The target is a cysteine desulfurase from Lactobacillaceae, or possibly one domain of it. Its binding site combines lysine-rich strands with a long loop that offers both exposed backbone and hydrophobic side chains.

Target sequence: MAYGQKAKLQGDTRTFELSPEIKRYSLRDVGFVESKGGKFTLERSLDPNSPYNQGFKFKMTVTSALDGFKMVTTTANGIKEVNVFKGNNAETHIEQLNYILKDLMDHNIIVEE

Starting sequence of the 63-residue minibinder: MTLEEFKKLFKKYYPEYKNNPIKNPEEYTEEMKTKDMKLVDKYGIKFQGEIWDIIDELDEEEQ

Folding the sequences together gives this model.
Amino acid sequence: MAYGQKAKLQGDTRTFELSPEIKRYSLRDVGFVESKGGKFTLERSLDPNSPYNQGFKFKMTVTSALDGFKMVTTTANGIKEVNVFKGNNAETHIEQLNYILKDLMDHNIIVEE
Amino acid sequence: MTLEEFKKLFKKYYPEYKNNPIKNPEEYTEEMKTKDMKLVDKYGIKFQGEIWDIIDELDEEEQ
């Protein structure tokens, strides 16, 4: 997955763009942490009832210059991308994902196309 | 195992994982979960916190 101005999660119908109003303090307020090379990384669980480190995750990284991002939903260890819009637990995963995405939009980090 | 040795090993397997996303979570069995965790545990338990950064590096190299 390459950094870009737009992203769409596997199985989602929505496309998101990096907000032109994005600020470093907003990233920190939502819970992004600075990682290698000055990038900002967020990881959130999509399984509120799962044992520690066993649920699917939402991950997002923003470049240090705030000019590119990527997002993905993955297995617990982060290695495999997973379509969280399918399966028996999709309703729970979508609910958690939508809360995360709304928080990102409310903080002017992303906008929905 | 060193970080560089782990990166080299992980780089070998990452294209397969990247090219084979889980399109239906019901097909992601407990056996598959156990295999995925054992791979990380066997080769990268002390590098577990660095998996995200390693994936990011590999994705940038492919641009």

All structures and binding outcomes here are computational estimates, not measurements.

The binder has two helices joined by a loop. That loop runs along target residues K80 to N88, the first helix rests against target I79, and the second presents acidic side chains to target K36, K39 and K70. Each mutant is built from, and compared with, the best design so far, called the incumbent.

The first mutant changes K to E at position 23, Y to E at position 28 and W to A at position 52. In the binder's loop, K23 grazes target Q10, N83 and K86, and Y28 rests on target T75. W52, in the second helix, lies against target T41 and K59 and hydrogen-bonds to T61. The result is a predicted gain in affinity, and this mutant becomes the incumbent. E23 forms a salt bridge with target K86 and hydrogen bonds with Q10 and N83, while E28 and A52 make only glancing contact. Binder N20, I22 and D41 gain backbone hydrogen bonds, although D36 loses its salt bridge to target K80. Reversing the charge beside K86 plausibly helps, but the three effects cannot be separated.

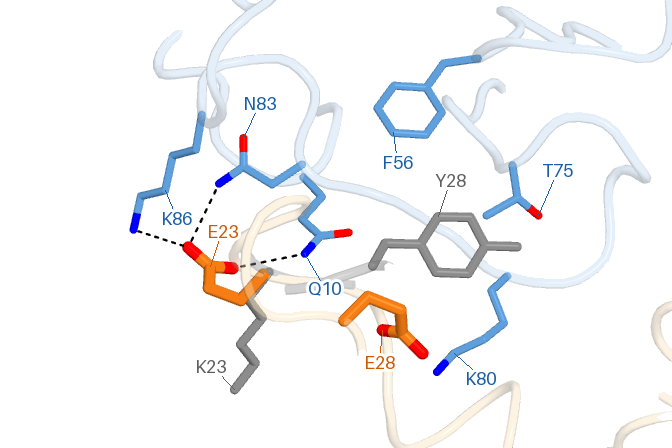
K to E at position 23 and Y to E at position 28 near target Q10, T75, K80, N83 and K86, with old side chains gray, new ones orange and target residues blue. In every panel, a dashed line is a polar contact in that particular model; the description keeps to bonds found in a majority of the models.

Next come D to E at position 36 and Q to K at position 48, both in the second helix. D36 now has no stable partner on the target, while Q48 hydrogen-bonds to target N53 and K57. In sum, the prediction is an improvement, and both substitutions are kept. K48 forms a salt bridge with target E43, hydrogen-bonds to the backbone of A76 and leans on N77. Since E36 makes no lasting contact, the new charge pair is the likelier cause, though it is not tested alone.

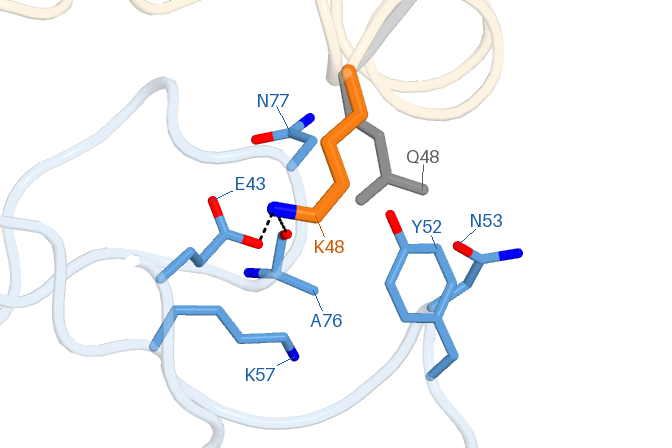
Q to K at position 48, with target E43, N53, K57, A76 and N77.

L to F at position 58 alters a second-helix residue that has no regular contact with the target. This variant gains predicted affinity and takes over as the incumbent. F58 does not engage the target either, and binder K48 stops leaning on target N77, so the contacts do not explain the gain. The larger ring may help the binder's own packing.

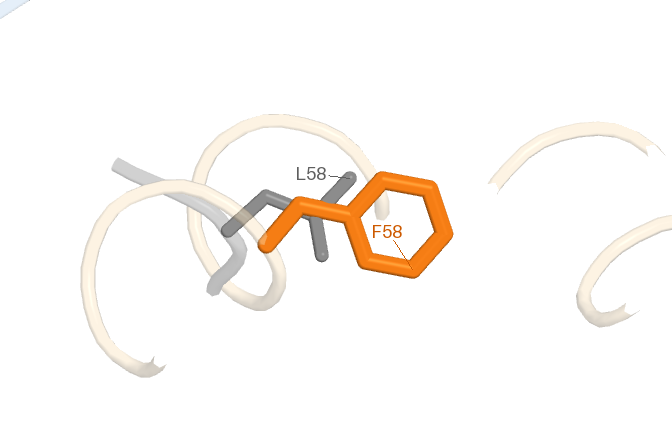
L to F at position 58, with no target residue near enough to draw.

Another mutant in that helix combines G to A at position 44, I to D at position 45 and I to V at position 51. G44 brushes target N77 and I79, I45 sits against N53, A76 and N77, and I51 covers G78 and I79. Following these substitutions, the complex shows greatly impaired binding in the model, and the incumbent stays. A44 reaches target N77, but D45 loses the isoleucine's contacts and V51 only skims the surface. Binder D41 also loses its backbone hydrogen bond to N77. A charged group and a shorter side chain probably fit the target's loop less snugly than the isoleucines do.

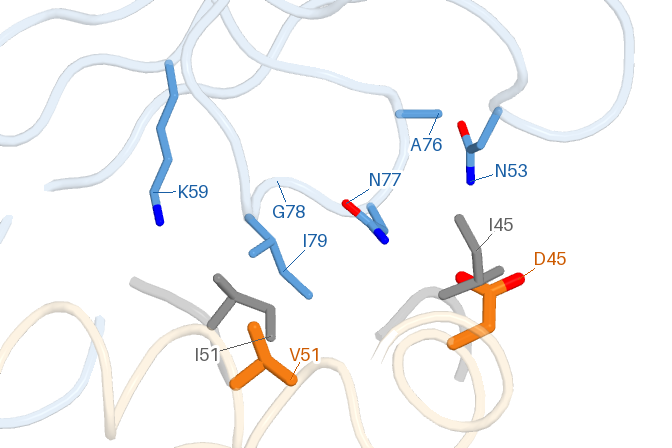
I to D at position 45 and I to V at position 51, with target N53, A76, N77, G78 and I79.

In the binder's loop, P to Y at position 21 joins E to Q at position 23 and E to T at position 26. P21 rests on target Q10 and E81, E23 bonds to Q10, N83 and K86, and E26 lies over G87 and hydrogen-bonds to N88. In this model, the substitutions appear to leave the binder far worse at binding, so they are dropped. The mutant cannot be placed reliably on the target, leaving its contacts unknown. Neutral glutamine cannot form a salt bridge with K86, which may be part of the cost.

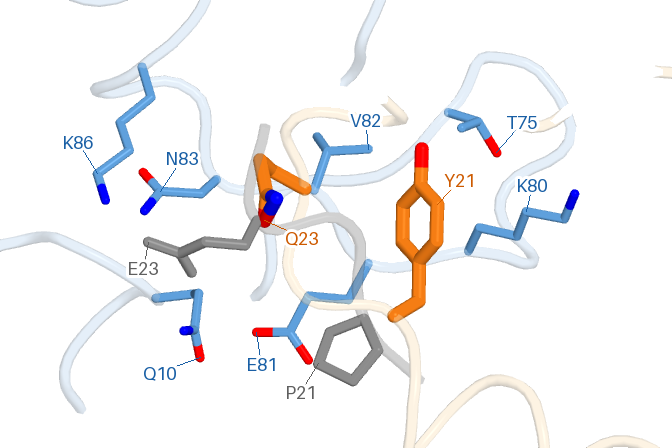
P to Y at position 21 and E to Q at position 23, with target Q10, E81, N83 and K86.

D to P at position 41 is paired with I to V at position 51. D41 has a backbone hydrogen bond with target N77, and I51 contacts target G78 and I79. The pair renders the binder much less potent by prediction and is discarded. Neither new residue holds a contact, binder I45 comes away from target N53 and A76, and binder E28 loses the salt bridge it makes with K80 in the incumbent. Proline lacks an amide hydrogen and may distort the second helix, while valine has less reach than isoleucine.

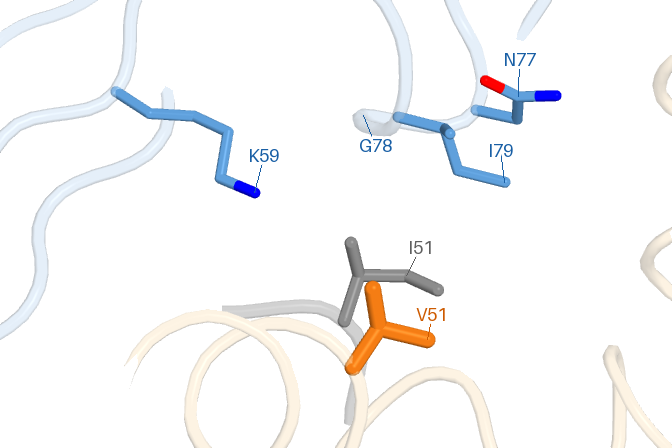
I to V at position 51, with target K59, N77, G78 and I79.

The next mutant carries K to E at position 35, I to T at position 51 and A to W at position 52, all in the second helix. K35 has no settled target contact, I51 covers target G78 and I79, and A52 just reaches K59. The outcome is a loss of predicted affinity, and the incumbent is retained. The restored tryptophan lies against target K59 and V72, and binder E57 gains a salt bridge with K36, but T51 keeps only I79. A smaller, more polar residue at position 51 may cost more than the added contacts repay.

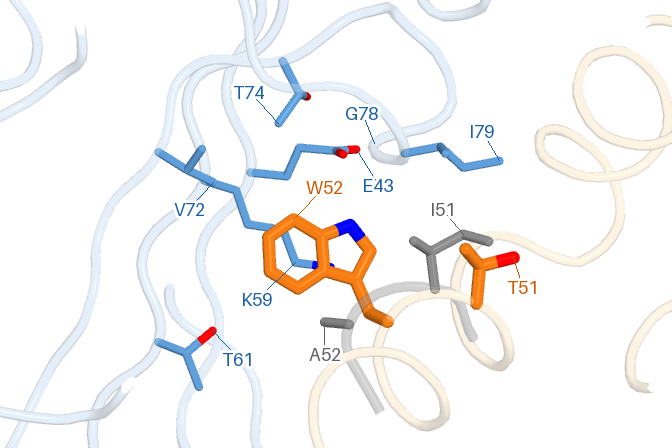
I to T at position 51 and A to W at position 52, with target K59, V72, G78 and I79.

F to L at position 6 changes a first-helix residue that lightly touches target I79. The computed verdict is a setback, so phenylalanine stays. L6 makes no consistent target contact, and binder I51 slips off target G78, although binder K48 and E57 gain contacts. The ring may support the hydrophobic cluster around I79 while contributing little direct contact itself.

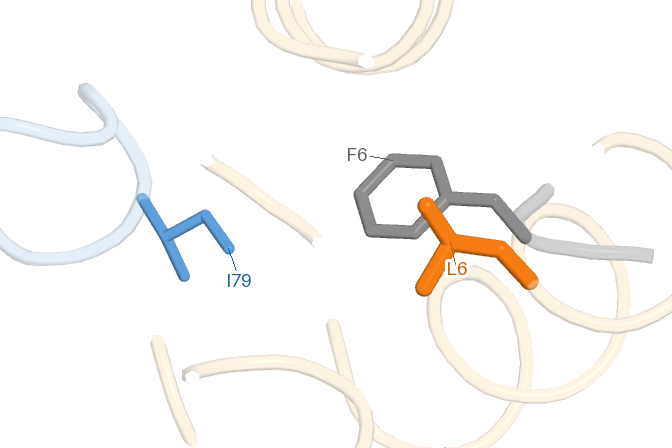
F to L at position 6, with target I79.

Three adjacent loop residues then change: P to H at position 21, I to E at position 22 and E to D at position 23. P21 touches target Q10 and E81, and E23 bonds to Q10, N83 and K86. Between them, I22 nestles against target K80 and V82, pairs its backbone with those of E81 and N83, and hydrogen-bonds to Q10. This variant loses a great deal of predicted affinity, and the incumbent stands. No dependable bound arrangement emerges. A charge at position 22 probably suits V82 poorly, and the shorter aspartate may not reach the partners of E23.

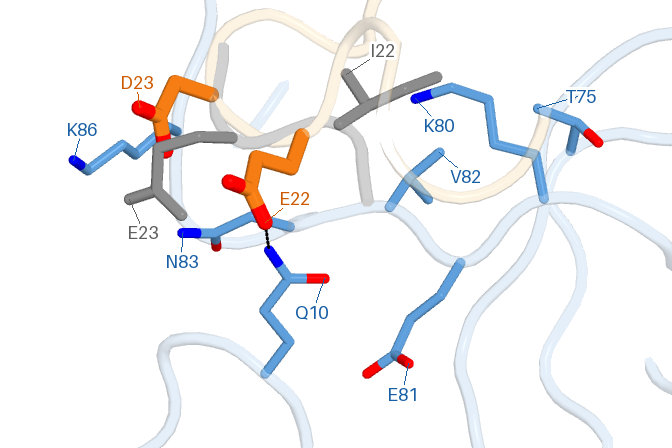
I to E at position 22 and E to D at position 23, with target Q10, K80, V82, N83 and K86.

In the second helix, V to G at position 40 accompanies I to V at position 51 and I to E at position 55. I51 presses on target G78 and I79, I55 grazes the same pair, and V40 grazes N77 and I79. After these substitutions, modelled binding is severely impaired, and the mutant is set aside. Its position on the target is uncertain. All three substitutions remove hydrophobic surface around I79, and glycine also tends to destabilize helices, so either effect could contribute.

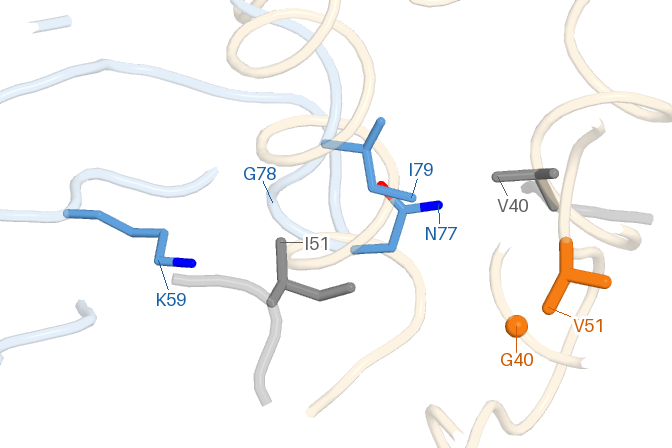
V to G at position 40 and I to V at position 51, laid onto the incumbent's pose beside target N77, G78 and I79.

A further mutant combines E to L at position 28, K to E at position 35 and D to E at position 41. Loop residue E28 forms a salt bridge with target K80, K35 has no regular partner, and D41 has its backbone hydrogen bond with target N77. As modelled, the binder appears far worse at binding, so the incumbent remains. L28 rests on target F56, E35 stays unengaged, and E41 keeps the N77 bond while taking over the bridge to K80. Binder N20 loses its backbone hydrogen bond to that lysine. Drawing K80 toward the helix may disturb the loop pairing, though the contacts hardly account for so large a loss.

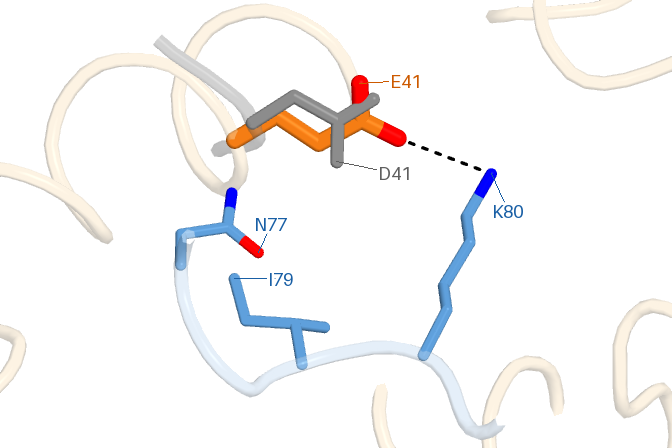
D to E at position 41, with target N77, I79 and K80.

N to Y at position 20 comes with D to F at position 59. N20, in the loop, has a backbone hydrogen bond with target K80, while D59, late in the second helix, hydrogen-bonds to the backbone of target M1. These substitutions make the binder far less potent in the prediction, and neither is kept. The model finds no convincing placement. A phenylalanine side chain cannot replace the aspartate's hydrogen bond, though the bulky tyrosine may matter as much.

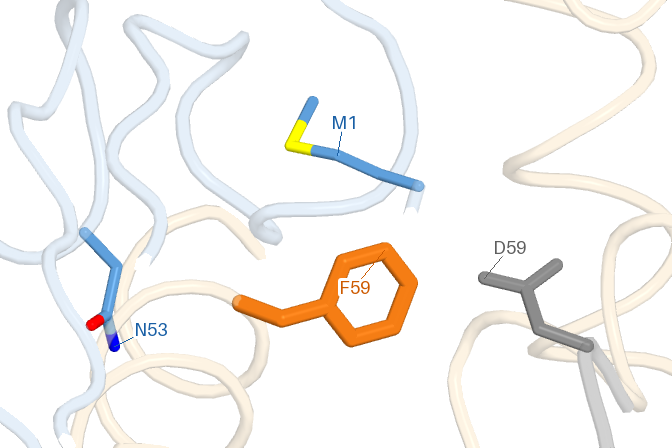
D to F at position 59, laid onto the incumbent's pose beside target M1 and N53.

K to M at position 18, I to Y at position 22 and V to Y at position 40 span both helices and the loop. K18 brushes target M1, I22 lies along target K80 to N83, and V40 skims N77 and I79. Predicted affinity falls sharply, and the incumbent is unchanged. The bound structure is too uncertain to assign contacts. The two aromatic rings may crowd the target's loop.

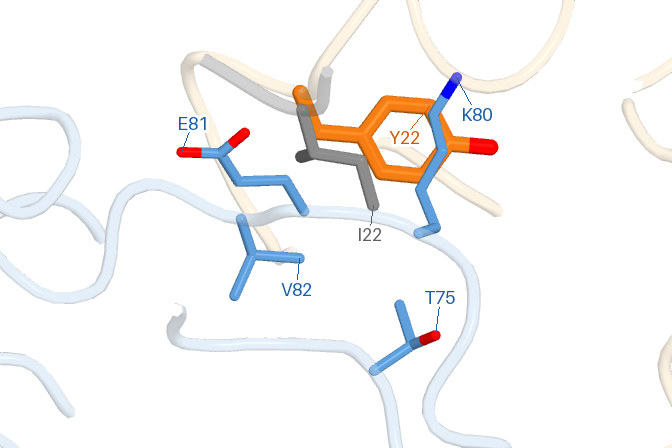
I to Y at position 22, with target T75, K80, E81 and V82.

I to L at position 22 is tried with D to L at position 41. I22 fits against target K80 and V82 amid its backbone hydrogen bonds, and D41 bonds to target N77. The computed result is a major setback, and both are dropped. This mutant also lacks a trustworthy placement. Isoleucine's branch near the backbone may favor the loop's extended shape, but the loss of aspartate at position 41 could equally be responsible.

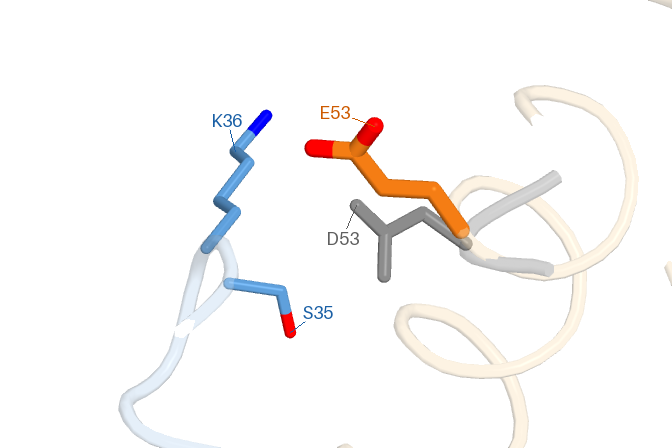
D to E at position 53, with target S35 and K36.



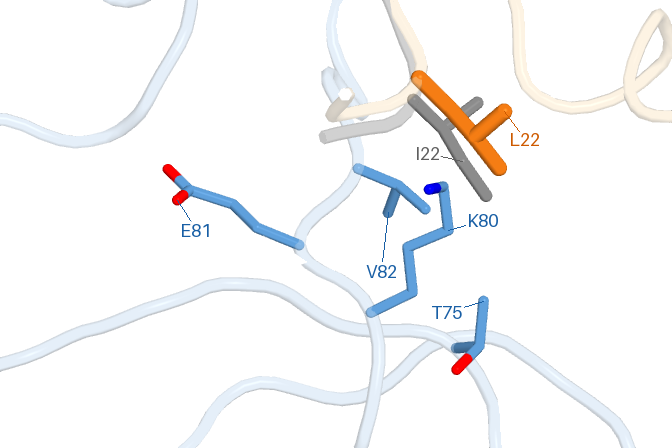
I to L at position 22, with target T75, K80, E81 and V82.

Just before that leucine pair in the series, and from the same incumbent, F to D at position 10 is combined with D to E at position 53. F10, in the first helix, rests on target I79, and D53, in the second, lies against target K36. The variant loses much of its predicted affinity and is not kept. Its contacts cannot be resolved. A charge in the hydrophobic cluster around I79 seems a likelier cause than the longer acid, but neither is tested alone.

D to E at position 59 lengthens the side chain that hydrogen-bonds to the backbone of target M1. Following this substitution, the complex shows greatly impaired predicted binding, so aspartate stays. E59 keeps the hydrogen bond, while binder I51 loses contact with target G78. The extra length may shift the helix, but the contacts do not fully explain the size of the loss.

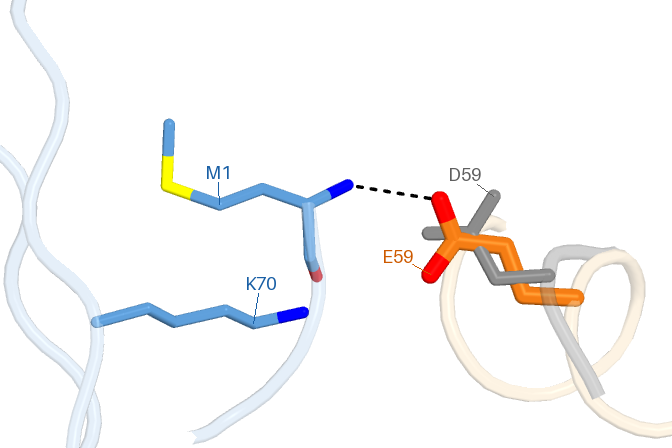
D to E at position 59, with target M1 and K70.

The best design overall is the third mutant, which carries E23, E28, E36, K48, A52 and F58. It is predicted to bind far better than the starting design, and its interface is modelled with confidence.

Final sequence: MTLEEFKKLFKKYYPEYKNNPIENPEEETEEMKTKEMKLVDKYGIKFKGEIADIIDEFDEEEQ

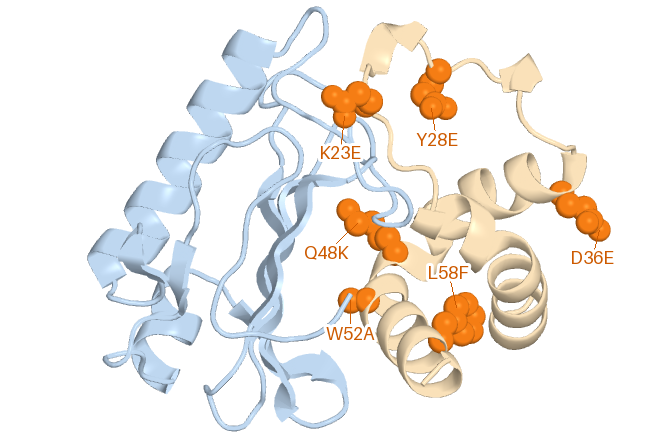
The final complex, with the target pale blue, the binder pale orange and the side chains that differ from the start as orange spheres.

The predictions favor a binder whose loop pairs its backbone with target E81 and N83, with isoleucine at position 22 against V82 and glutamates at positions 23, 26 and 28 meeting target K86, N88 and K80. They also favor hydrophobic cover for target A76 to I79: aromatic rings at binder positions 6, 10 and 17, and isoleucines at 45 and 51. Along the second helix, lysine at position 48 complements target E43, aspartate at 56 meets target K39 and K70, and aspartate is preferred to glutamate at 59. Phenylalanine at 58 helps without a lasting target contact.

They disfavor shrinking or charging the side chains around target I79, adding bulk to the paired loop, and putting proline or glycine at positions 41 and 40, respectively. Most of these warnings come from combined substitutions, so they apply more securely to regions than to single residues.